The target was a bacterial glutaredoxin, a small redox protein of the thioredoxin fold. Its binding site spanned a glycine-rich loop, the helix leading into it, a nearby strand and helices, and the edge of the active-site loop.

Target sequence: MPIVELYTSPFCGYCIVAKRLLVDRNLNYVEVDLSNEPNRRSEMLLRSGGSHTVPQIFINNKHVGGCNELRALDRSGELSKMIST

The starting binder was an antibody Fv: VH: QVHLVQSGSELKKPGASVKVSCKASGYSITEKAMKWVRQAPGQGLEWMGWISAQFDEQAYAQGFTGRFVFSLDTSVDTAFLEISSLKTEDTGIYYCATQVNERPPTGGGLFISKLVWGRGTLVTVSS VL: QSVLTQPPSASGTPGQSVNISCSGSSSDIGVGPVYWYQQLPGTAPKLLIYRNDERLSGVPDRFSGSKSDTSASLAISGLRSEDEADYYCATWDLSTEILLFGGGTKLTVL

The two are predicted to dock like this:
């Protein structure tokens, strides 16, 4: 099972959609809520190559991007392939 | 495809104001932050800061916390940089840029995150 | 604003190799990946090297990047006249959350 990490904030619609997709695929994830841990925004910046917006999603320490990129991986079957490695 | 189209050159006198526009296409500016970079004549690139419609958030680098104001009009996917009380040292090219995730040619489920830049707007401040 | 240290100029003849250095600190290059930009006259910067050593699509393999400790280097082998440009290193500074650029290196191909 892959390790999935998300950086999020409250009231973030794309964050809700991304988490729903992961749940629908039976993927556990670690959530970093930036309202609870604001000092970890610099960590998100570094890992995402400079993205200031949420969500930011990582699978096995590799940057996927945001909700749109996760949905693209899902639609292409690449996310399923990562799960079944 | 993400494109950033910046407004044309500006010639201003000291003490005036200028408002540079940066129109995004290929995405909604509510999805990504807009970043601003200055380049004075014959000088290097200088990070100015960023603005995001997500939670009405913006940040300015040291040296840009006064006369420089970022704003957005999300109804037309356009970011703005306004410089008030112009000084001759404000002369330079002002770039907008945004983060884009794109597929590498080899595949493998990863995206490459990079900045896509506008062509720049020359602001000349001269008496 | 802090700036990463680059030599202000570099030169070589066609077919030679050059290295452009980029020196930073433990709060920037020491902890984050380095990016390299090429800027041709009158144009916006173009990303060449992603995350220390990864070339973007369409970048010739004679461009290579490396990083060690708090320093980075862009190597250009087999110099061509079209390589004449300004080159900037960049990295995120974790302490300030800005994209920190080098001062730039003007490369002349003689």
């Amino acid at each position: 099972m892959p390790i999935v990490e998300l950086y999020t904030s409250p009231f973030c619609g794309y964050c809700i959609v991304a988490k729903r997709l992961l749940v629908d695929r039976n993927l556990n994830y670690v959530e970093v809520d930036l309202s609870n841990e604001p000092n970890r925004r610099s960590e998100m910046l570094l890992r995402s190559g400079g993205s200031h917006t949420v969500p930011q999603i990582f699978i096995n320490n590799k940057h996927v991007g945001g909700c749109n990129e996760l949905r693209a991986l899902d639609r292409s079957g690449e996310l399923s392939k990562m799960i079944s490695t | 495809q993400v494109h950033l189209v910046q407004s044309g050159s500006e010639l201003k006198k000291p003490g005036a104001s200028v408002k540079v526009s940066c129109k995004a296409s290929g995405y909604s500016i509510t999805e990504k932050a807009m970043k601003w970079v200055r380049q004075a004549p014959g000088q290097g690139l200088e990070w100015m800061g960023w603005i995001s419609a997500q939670f009405d958030e913006q940040a300015y680098a040291q040296g840009f916390t006064g006369r420089f104001v970022f704003s957005l009009d999300t109804s037309v996917d356009t970011a703005f940089l306004e410089i008030s009380s112009l000084k001759t040292e404000d002369t330079g090219i002002y770039y907008c840029a945004t983060q884009v995730n794109e597929r590498p040619p080899t595949g493998g489920g990863l995206f490459i995150s990079k900045l896509v830049w506008g062509r720049g707007t020359l602001v000349t401040v001269s008496s | 604003q802090s700036v990463l240290t680059q030599p202000p100029s570099a030169s070589g003849t066609p077919g030679q190799s050059v290295n452009i250095s980029c020196s930073g600190s433990s709060s920037d290059i020491g902890v984050g990946p380095v990016y390299w930009y090429q800027q041709l006259p009158g144009t916006a910067p173009k990303l060449l090297i992603y995350r220390n050593d990864e070339r973007l699509s369409g970048v010739p393999d004679r461009f290579s990047g490396s990083k060690s400790d708090t320093s980075a280097s862009l190597a250009i082998s087999g110099l061509r006249s079209e390589d004449e440009a300004d080159y900037y290193c960049a990295t995120w500074d974790l302490s300030t959350e800005i994209l920190l650029f080098g001062g730039g290196t003007k490369l002349t191909v003689l």

Binder residues carry the prefix H: or L: for the heavy or light chain, and target residues have none. Numbering is sequential along each chain. All structures and binding outcomes here were computed, not measured. Each variant was built on and compared with the baseline, the best design up to that point.

The first variant combined H:K35R and H:L110Y. In CDR-H1, H:K35 had hydrogen-bonded to H52 and the G50 backbone, while H:L110 in CDR-H3 lay against K62. The pair was predicted to impair binding severely. No reliable bound structure emerged, so the idea that the larger side chains crowded the interface remained a guess.

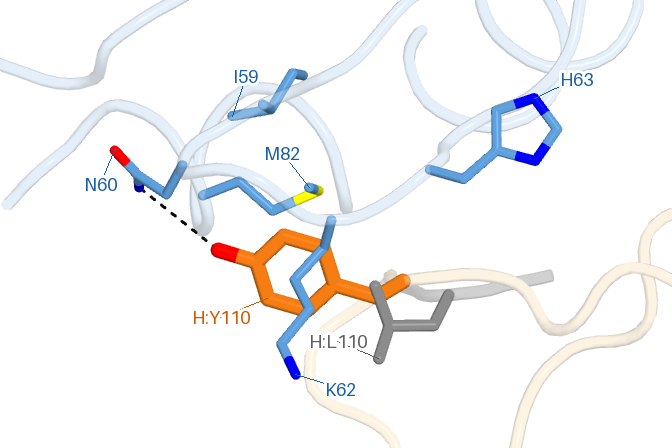
H:L110Y near K62 and H63, with the old side chain in gray, the new one in orange and target residues in blue. Here and below, any dashes link polar atoms that lie close in one sampled model; only those that persist from model to model count as bonds in the text.

Next came H:S52A in CDR-H2, where serine had grazed T53, and L:L94I in CDR-L3, where leucine had rested on S42 and L46. Predicted affinity increased, and both mutations entered the baseline. Each new residue kept its predecessor's contacts, but the surroundings shifted. H:E31 gained a hydrogen bond to N68, H:K32 a salt bridge to E69, and H:A33 contact with H52. Meanwhile H:K35 and H:W47 lost H52, and H:N101 lost its bond to E69. The benefit may have come from this reseating of CDR-H1, though neither mutation could be credited alone.

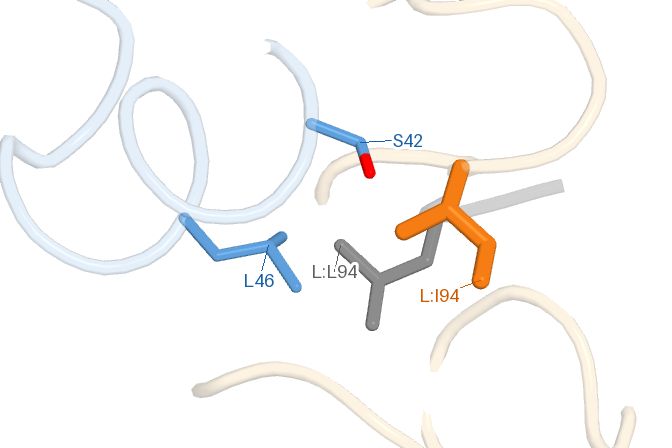
L:L94I beside S42 and L46.

H:K32R and H:F111R altered the lysine paired with E69 and a CDR-H3 phenylalanine that lay on V64 and L73. The calculation strongly disfavored this variant. H:R32 preserved the salt bridge, but H:R111 left the two nonpolar residues for E69. Uncovering that hydrophobic patch was the likelier cost.

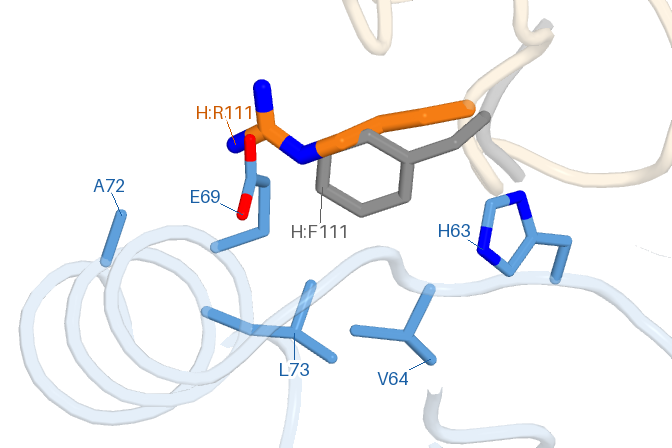
H:F111R with V64, E69 and L73.

In the baseline, H:R103 of CDR-H3 only skimmed L73, S76 and E78, and L:G32 of CDR-L1 skimmed L46. Introducing H:R103Y and L:G32D brought a large predicted loss. The tyrosine settled on L73 and the aspartate on L46, so closer contact did not explain the result. Possibly the exchange of a positive charge for a negative one suited this partly acidic site poorly, or CDR-L1 needed the flexibility of glycine.

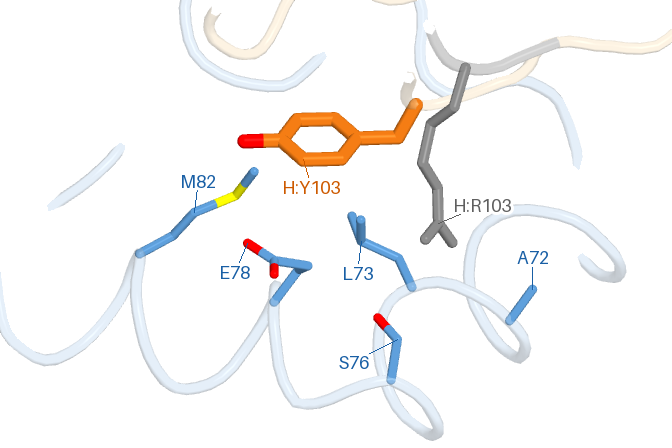
H:R103Y near L73, S76 and E78.

H:E31K reversed the charge of a residue that bonded to N68 and, through its own backbone, to T53. It was paired with H:F111Y, which added a hydroxyl to the ring over V64 and L73. Predicted affinity decreased. The tyrosine retained that packing, reached E69 and made a backbone-to-backbone bond with H63, whereas the lysine merely brushed Y14, T53 and N68. The lost hydrogen bonds at H:31 offered the more evident explanation.

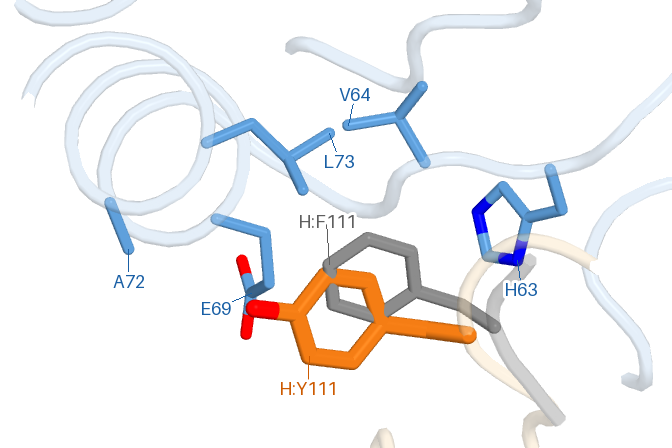
H:F111Y with H63, V64, E69 and L73.

H:R103W revisited the arginine loosely held near L73 and E78, together with H:S113D at a CDR-H3 serine that hydrogen-bonded to H63. This combination was computed to be highly unfavorable. Yet the tryptophan covered L73, E78 and M82, and the aspartate still bonded to H63. The contacts gave no clear reason, although the binder had again lost an arginine and gained an acid, which might have been costly to bury.

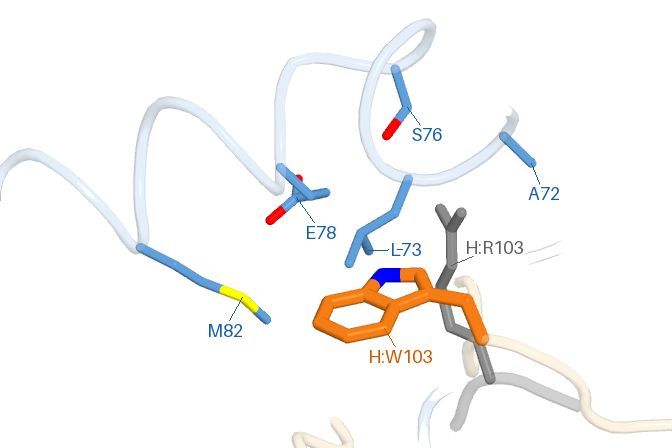
H:R103W among L73, E78 and M82.

H:F111S removed the ring from V64 and L73, while H:S113V removed the hydroxyl that bonded to H63. Predicted affinity fell sharply. H:S111 hydrogen-bonded to H63 and still touched V64, but no longer reached L73, and H:V113 lay against S48 and G49. H:N101 also lost its bond to H63. New polar contacts apparently could not replace hydrophobic cover and the original bonding arrangement.

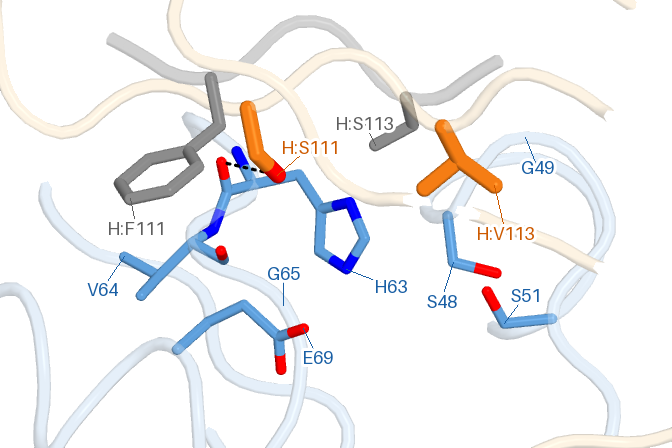
H:F111S and H:S113V around S48, G49, H63 and V64.

Two isoleucines were then introduced, L:G32I at the glycine close to L46 and L:E97I at a CDR-L3 glutamate that paired with R41 and touched L45. The calculation disfavored them by a wide margin. They packed on L46 and L45 respectively, but the salt bridge disappeared, as did the bond from L:R51 to the L46 backbone. The added nonpolar surface probably did not repay those losses.

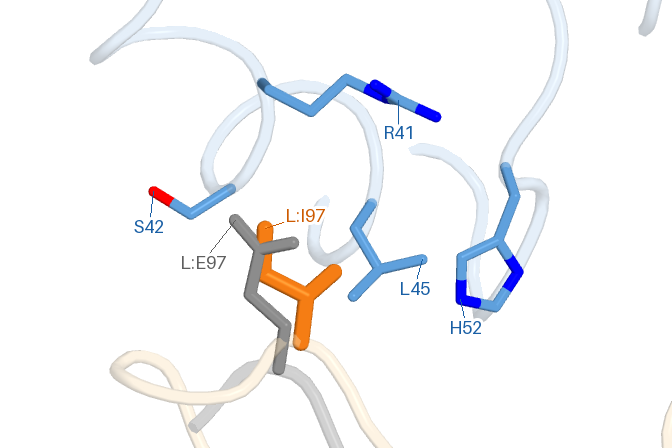
L:E97I near R41 and L45.

H:S113L and L:I94W enlarged the serine bonded to H63 and the isoleucine resting on S42 and L46. A large predicted loss followed, and the complex could not be modelled with confidence. Either position may have lacked room, but there were no dependable contacts to check.

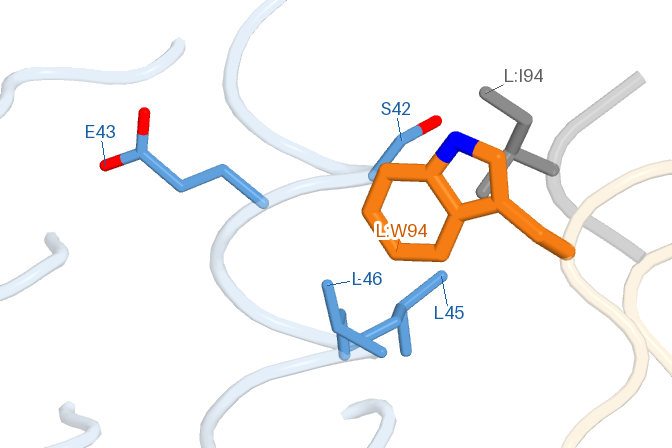
L:I94W beside S42, L45 and L46.

H:E31Y replaced the glutamate that contacted T53 and N68, and L:Y35S shortened a CDR-L1 tyrosine at the fringe of G49. Predicted affinity was essentially unchanged, and the baseline was retained. H:Y31 kept the T53 bond, spread over Y14, G66, N68 and E69, and hydrogen-bonded to E69 and the backbones of C67 and N68. L:S35 made no lasting contact, H:A33 lost H52, and L:R51 lost L46. Gains and losses may have cancelled, but H:31 evidently did not have to be acidic.

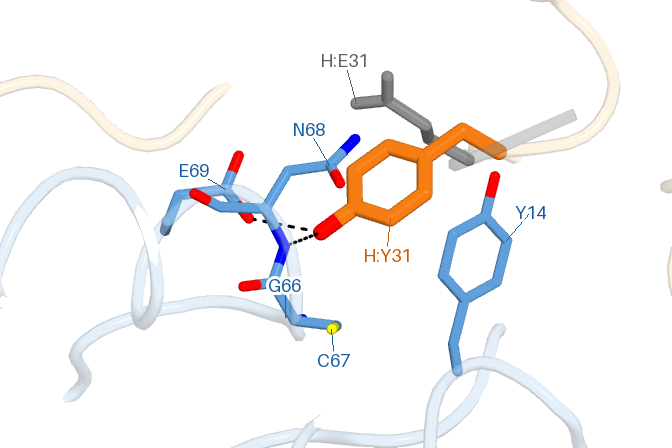
H:E31Y among Y14, C67, N68 and E69.

L:G32D returned at the glycine bordering L46, now with L:R51I at the CDR-L2 arginine that bonded to the L46 backbone. Together they were predicted to impair binding greatly, and no trustworthy pose was obtained. An isoleucine side chain cannot donate that hydrogen bond. However, every variant that replaced L:G32 had fared badly, so the arginine could not be singled out.

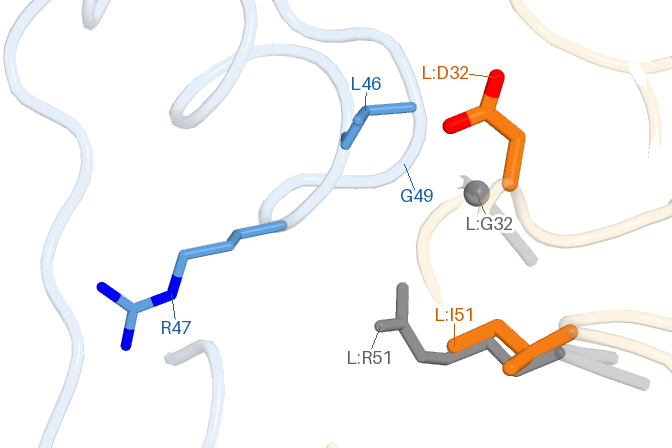
L:R51I and L:G32D near L46, R47 and G49.

H:F111M put a flexible chain in place of the ring on V64 and L73, and L:Y35R put a charge where tyrosine had lightly touched G49. The result was computed to be very unfavorable. With the binding geometry unresolved, it was unclear whether methionine fitted the patch poorly or arginine was unwelcome near the target loop.

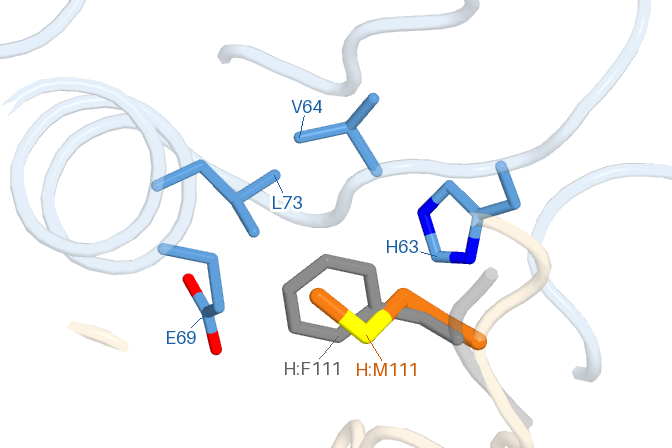
H:F111M with V64 and L73.

H:N101S and H:S113L changed two CDR-H3 residues that both hydrogen-bonded to H63. Predicted affinity decreased steeply. H:S101 bonded to E69 instead, and H:L113 only leaned on H63. Although H:K35 regained its bond to H52, leaving H63 without these polar partners plausibly outweighed that.

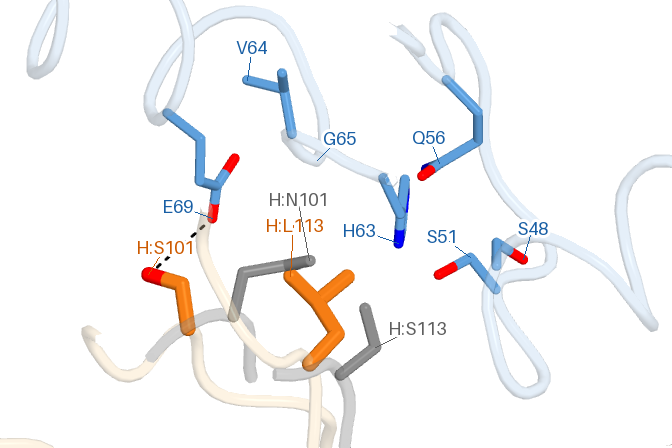
H:S113L and H:N101S around H63 and E69.

H:Q99H altered a CDR-H3 glutamine bonded to the G49 backbone, and L:I94Y placed a ring where isoleucine had met S42 and L46. This variant was heavily disfavored by the calculation. Both new residues kept the old contacts, and the histidine added packing on G49 and G50. Elsewhere, H:A33 lost H52 and L:R51 lost L46, suggesting that the bulkier groups nudged neighboring loops out of place.

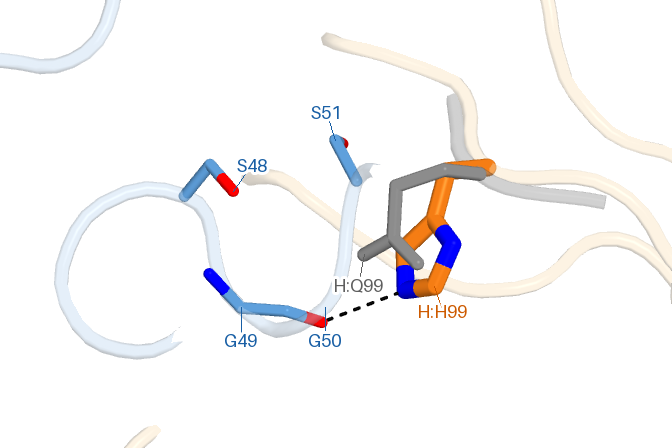
H:Q99H beside G49 and G50.

H:F55L and L:W92Y reduced two aromatic residues. The CDR-H2 phenylalanine had lain on S9 and V54, and the CDR-L3 tryptophan had spanned L45, L46, G49, G50 and H52. The predicted loss was large. The leucine had no persistent target contact, and the tyrosine reached only G49 and G50. The smaller side chains seemed unable to cover the same surface.

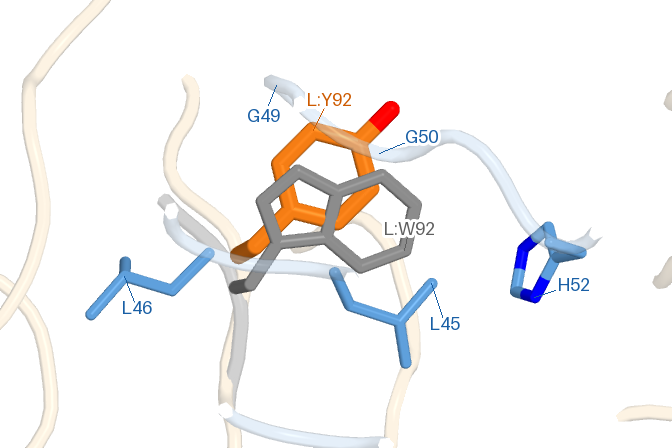
L:W92Y with L45, L46, G49, G50 and H52.

H:A33D introduced a carboxylate where alanine had touched H52, and H:L110G removed a side chain that by then only grazed K62. This pair was predicted to improve binding, and both mutations were carried forward. H:D33 stayed against H52 and hydrogen-bonded to its side chain and backbone, while H:G110 remained marginal to K62. H:E57 lost its salt bridge to R41. A carboxylate can accept bonds from both an imidazole and a backbone amide, making the aspartate the likelier contributor, though the glycine may also have relaxed CDR-H3.

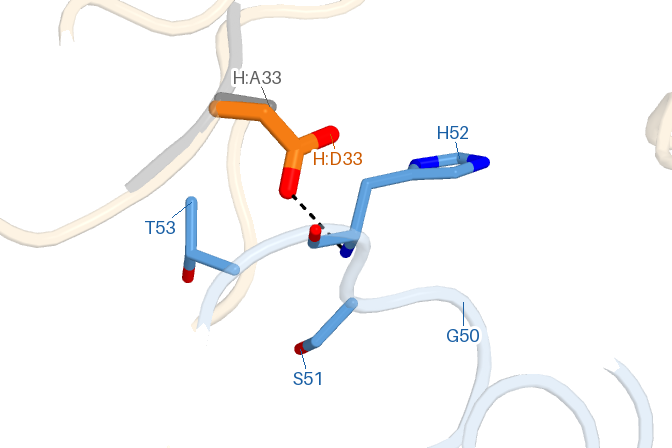
H:A33D beside H52 and T53.

That variant was the best design overall. It carried H:A33D, H:S52A, H:L110G and L:L94I, had a confidently modelled interface, and showed a large predicted gain over the start.

Final sequence: VH: QVHLVQSGSELKKPGASVKVSCKASGYSITEKDMKWVRQAPGQGLEWMGWIAAQFDEQAYAQGFTGRFVFSLDTSVDTAFLEISSLKTEDTGIYYCATQVNERPPTGGGGFISKLVWGRGTLVTVSS VL: QSVLTQPPSASGTPGQSVNISCSGSSSDIGVGPVYWYQQLPGTAPKLLIYRNDERLSGVPDRFSGSKSDTSASLAISGLRSEDEADYYCATWDISTEILLFGGGTKLTVL

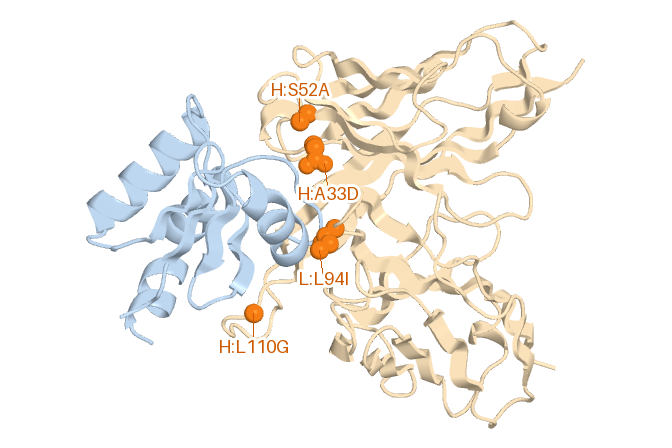
The final complex, with the target in pale blue, the binder in pale orange and side chains that differ from the start as orange spheres.

Because mutations always came in pairs, preferences at single positions remained inferences. Around the target's G49 to V54 loop, the predictions favored well-placed hydrogen-bonding groups: aspartate at H:33 and tryptophan at H:50 for H52, with H:K35, H:Q99 and H:Q54 meeting the backbone. Beside these, they favored broad aromatic cover from L:W92 and H:F55, and a medium aliphatic residue at L:94 against S42 and L46.

Across the rest of the site, the calculation favored phenylalanine at H:111 over V64 and L73, and small neutral polar residues at H:101 and H:113 for H63. The best design also kept H:K32 opposite E69 and L:R51 on the L46 backbone. H:31 accommodated glutamate or tyrosine, both able to bond with N68, and H:110 needed no side chain.

The predictions argued against variants with large rings at L:94 or H:103, any tested replacement of L:G32 or H:S113, or nonaromatic residues at H:111. Added bulk often made new contacts while predicted affinity fell, and the favored variants instead preserved the hydrophobic packing and supplied polar partners for exposed target groups.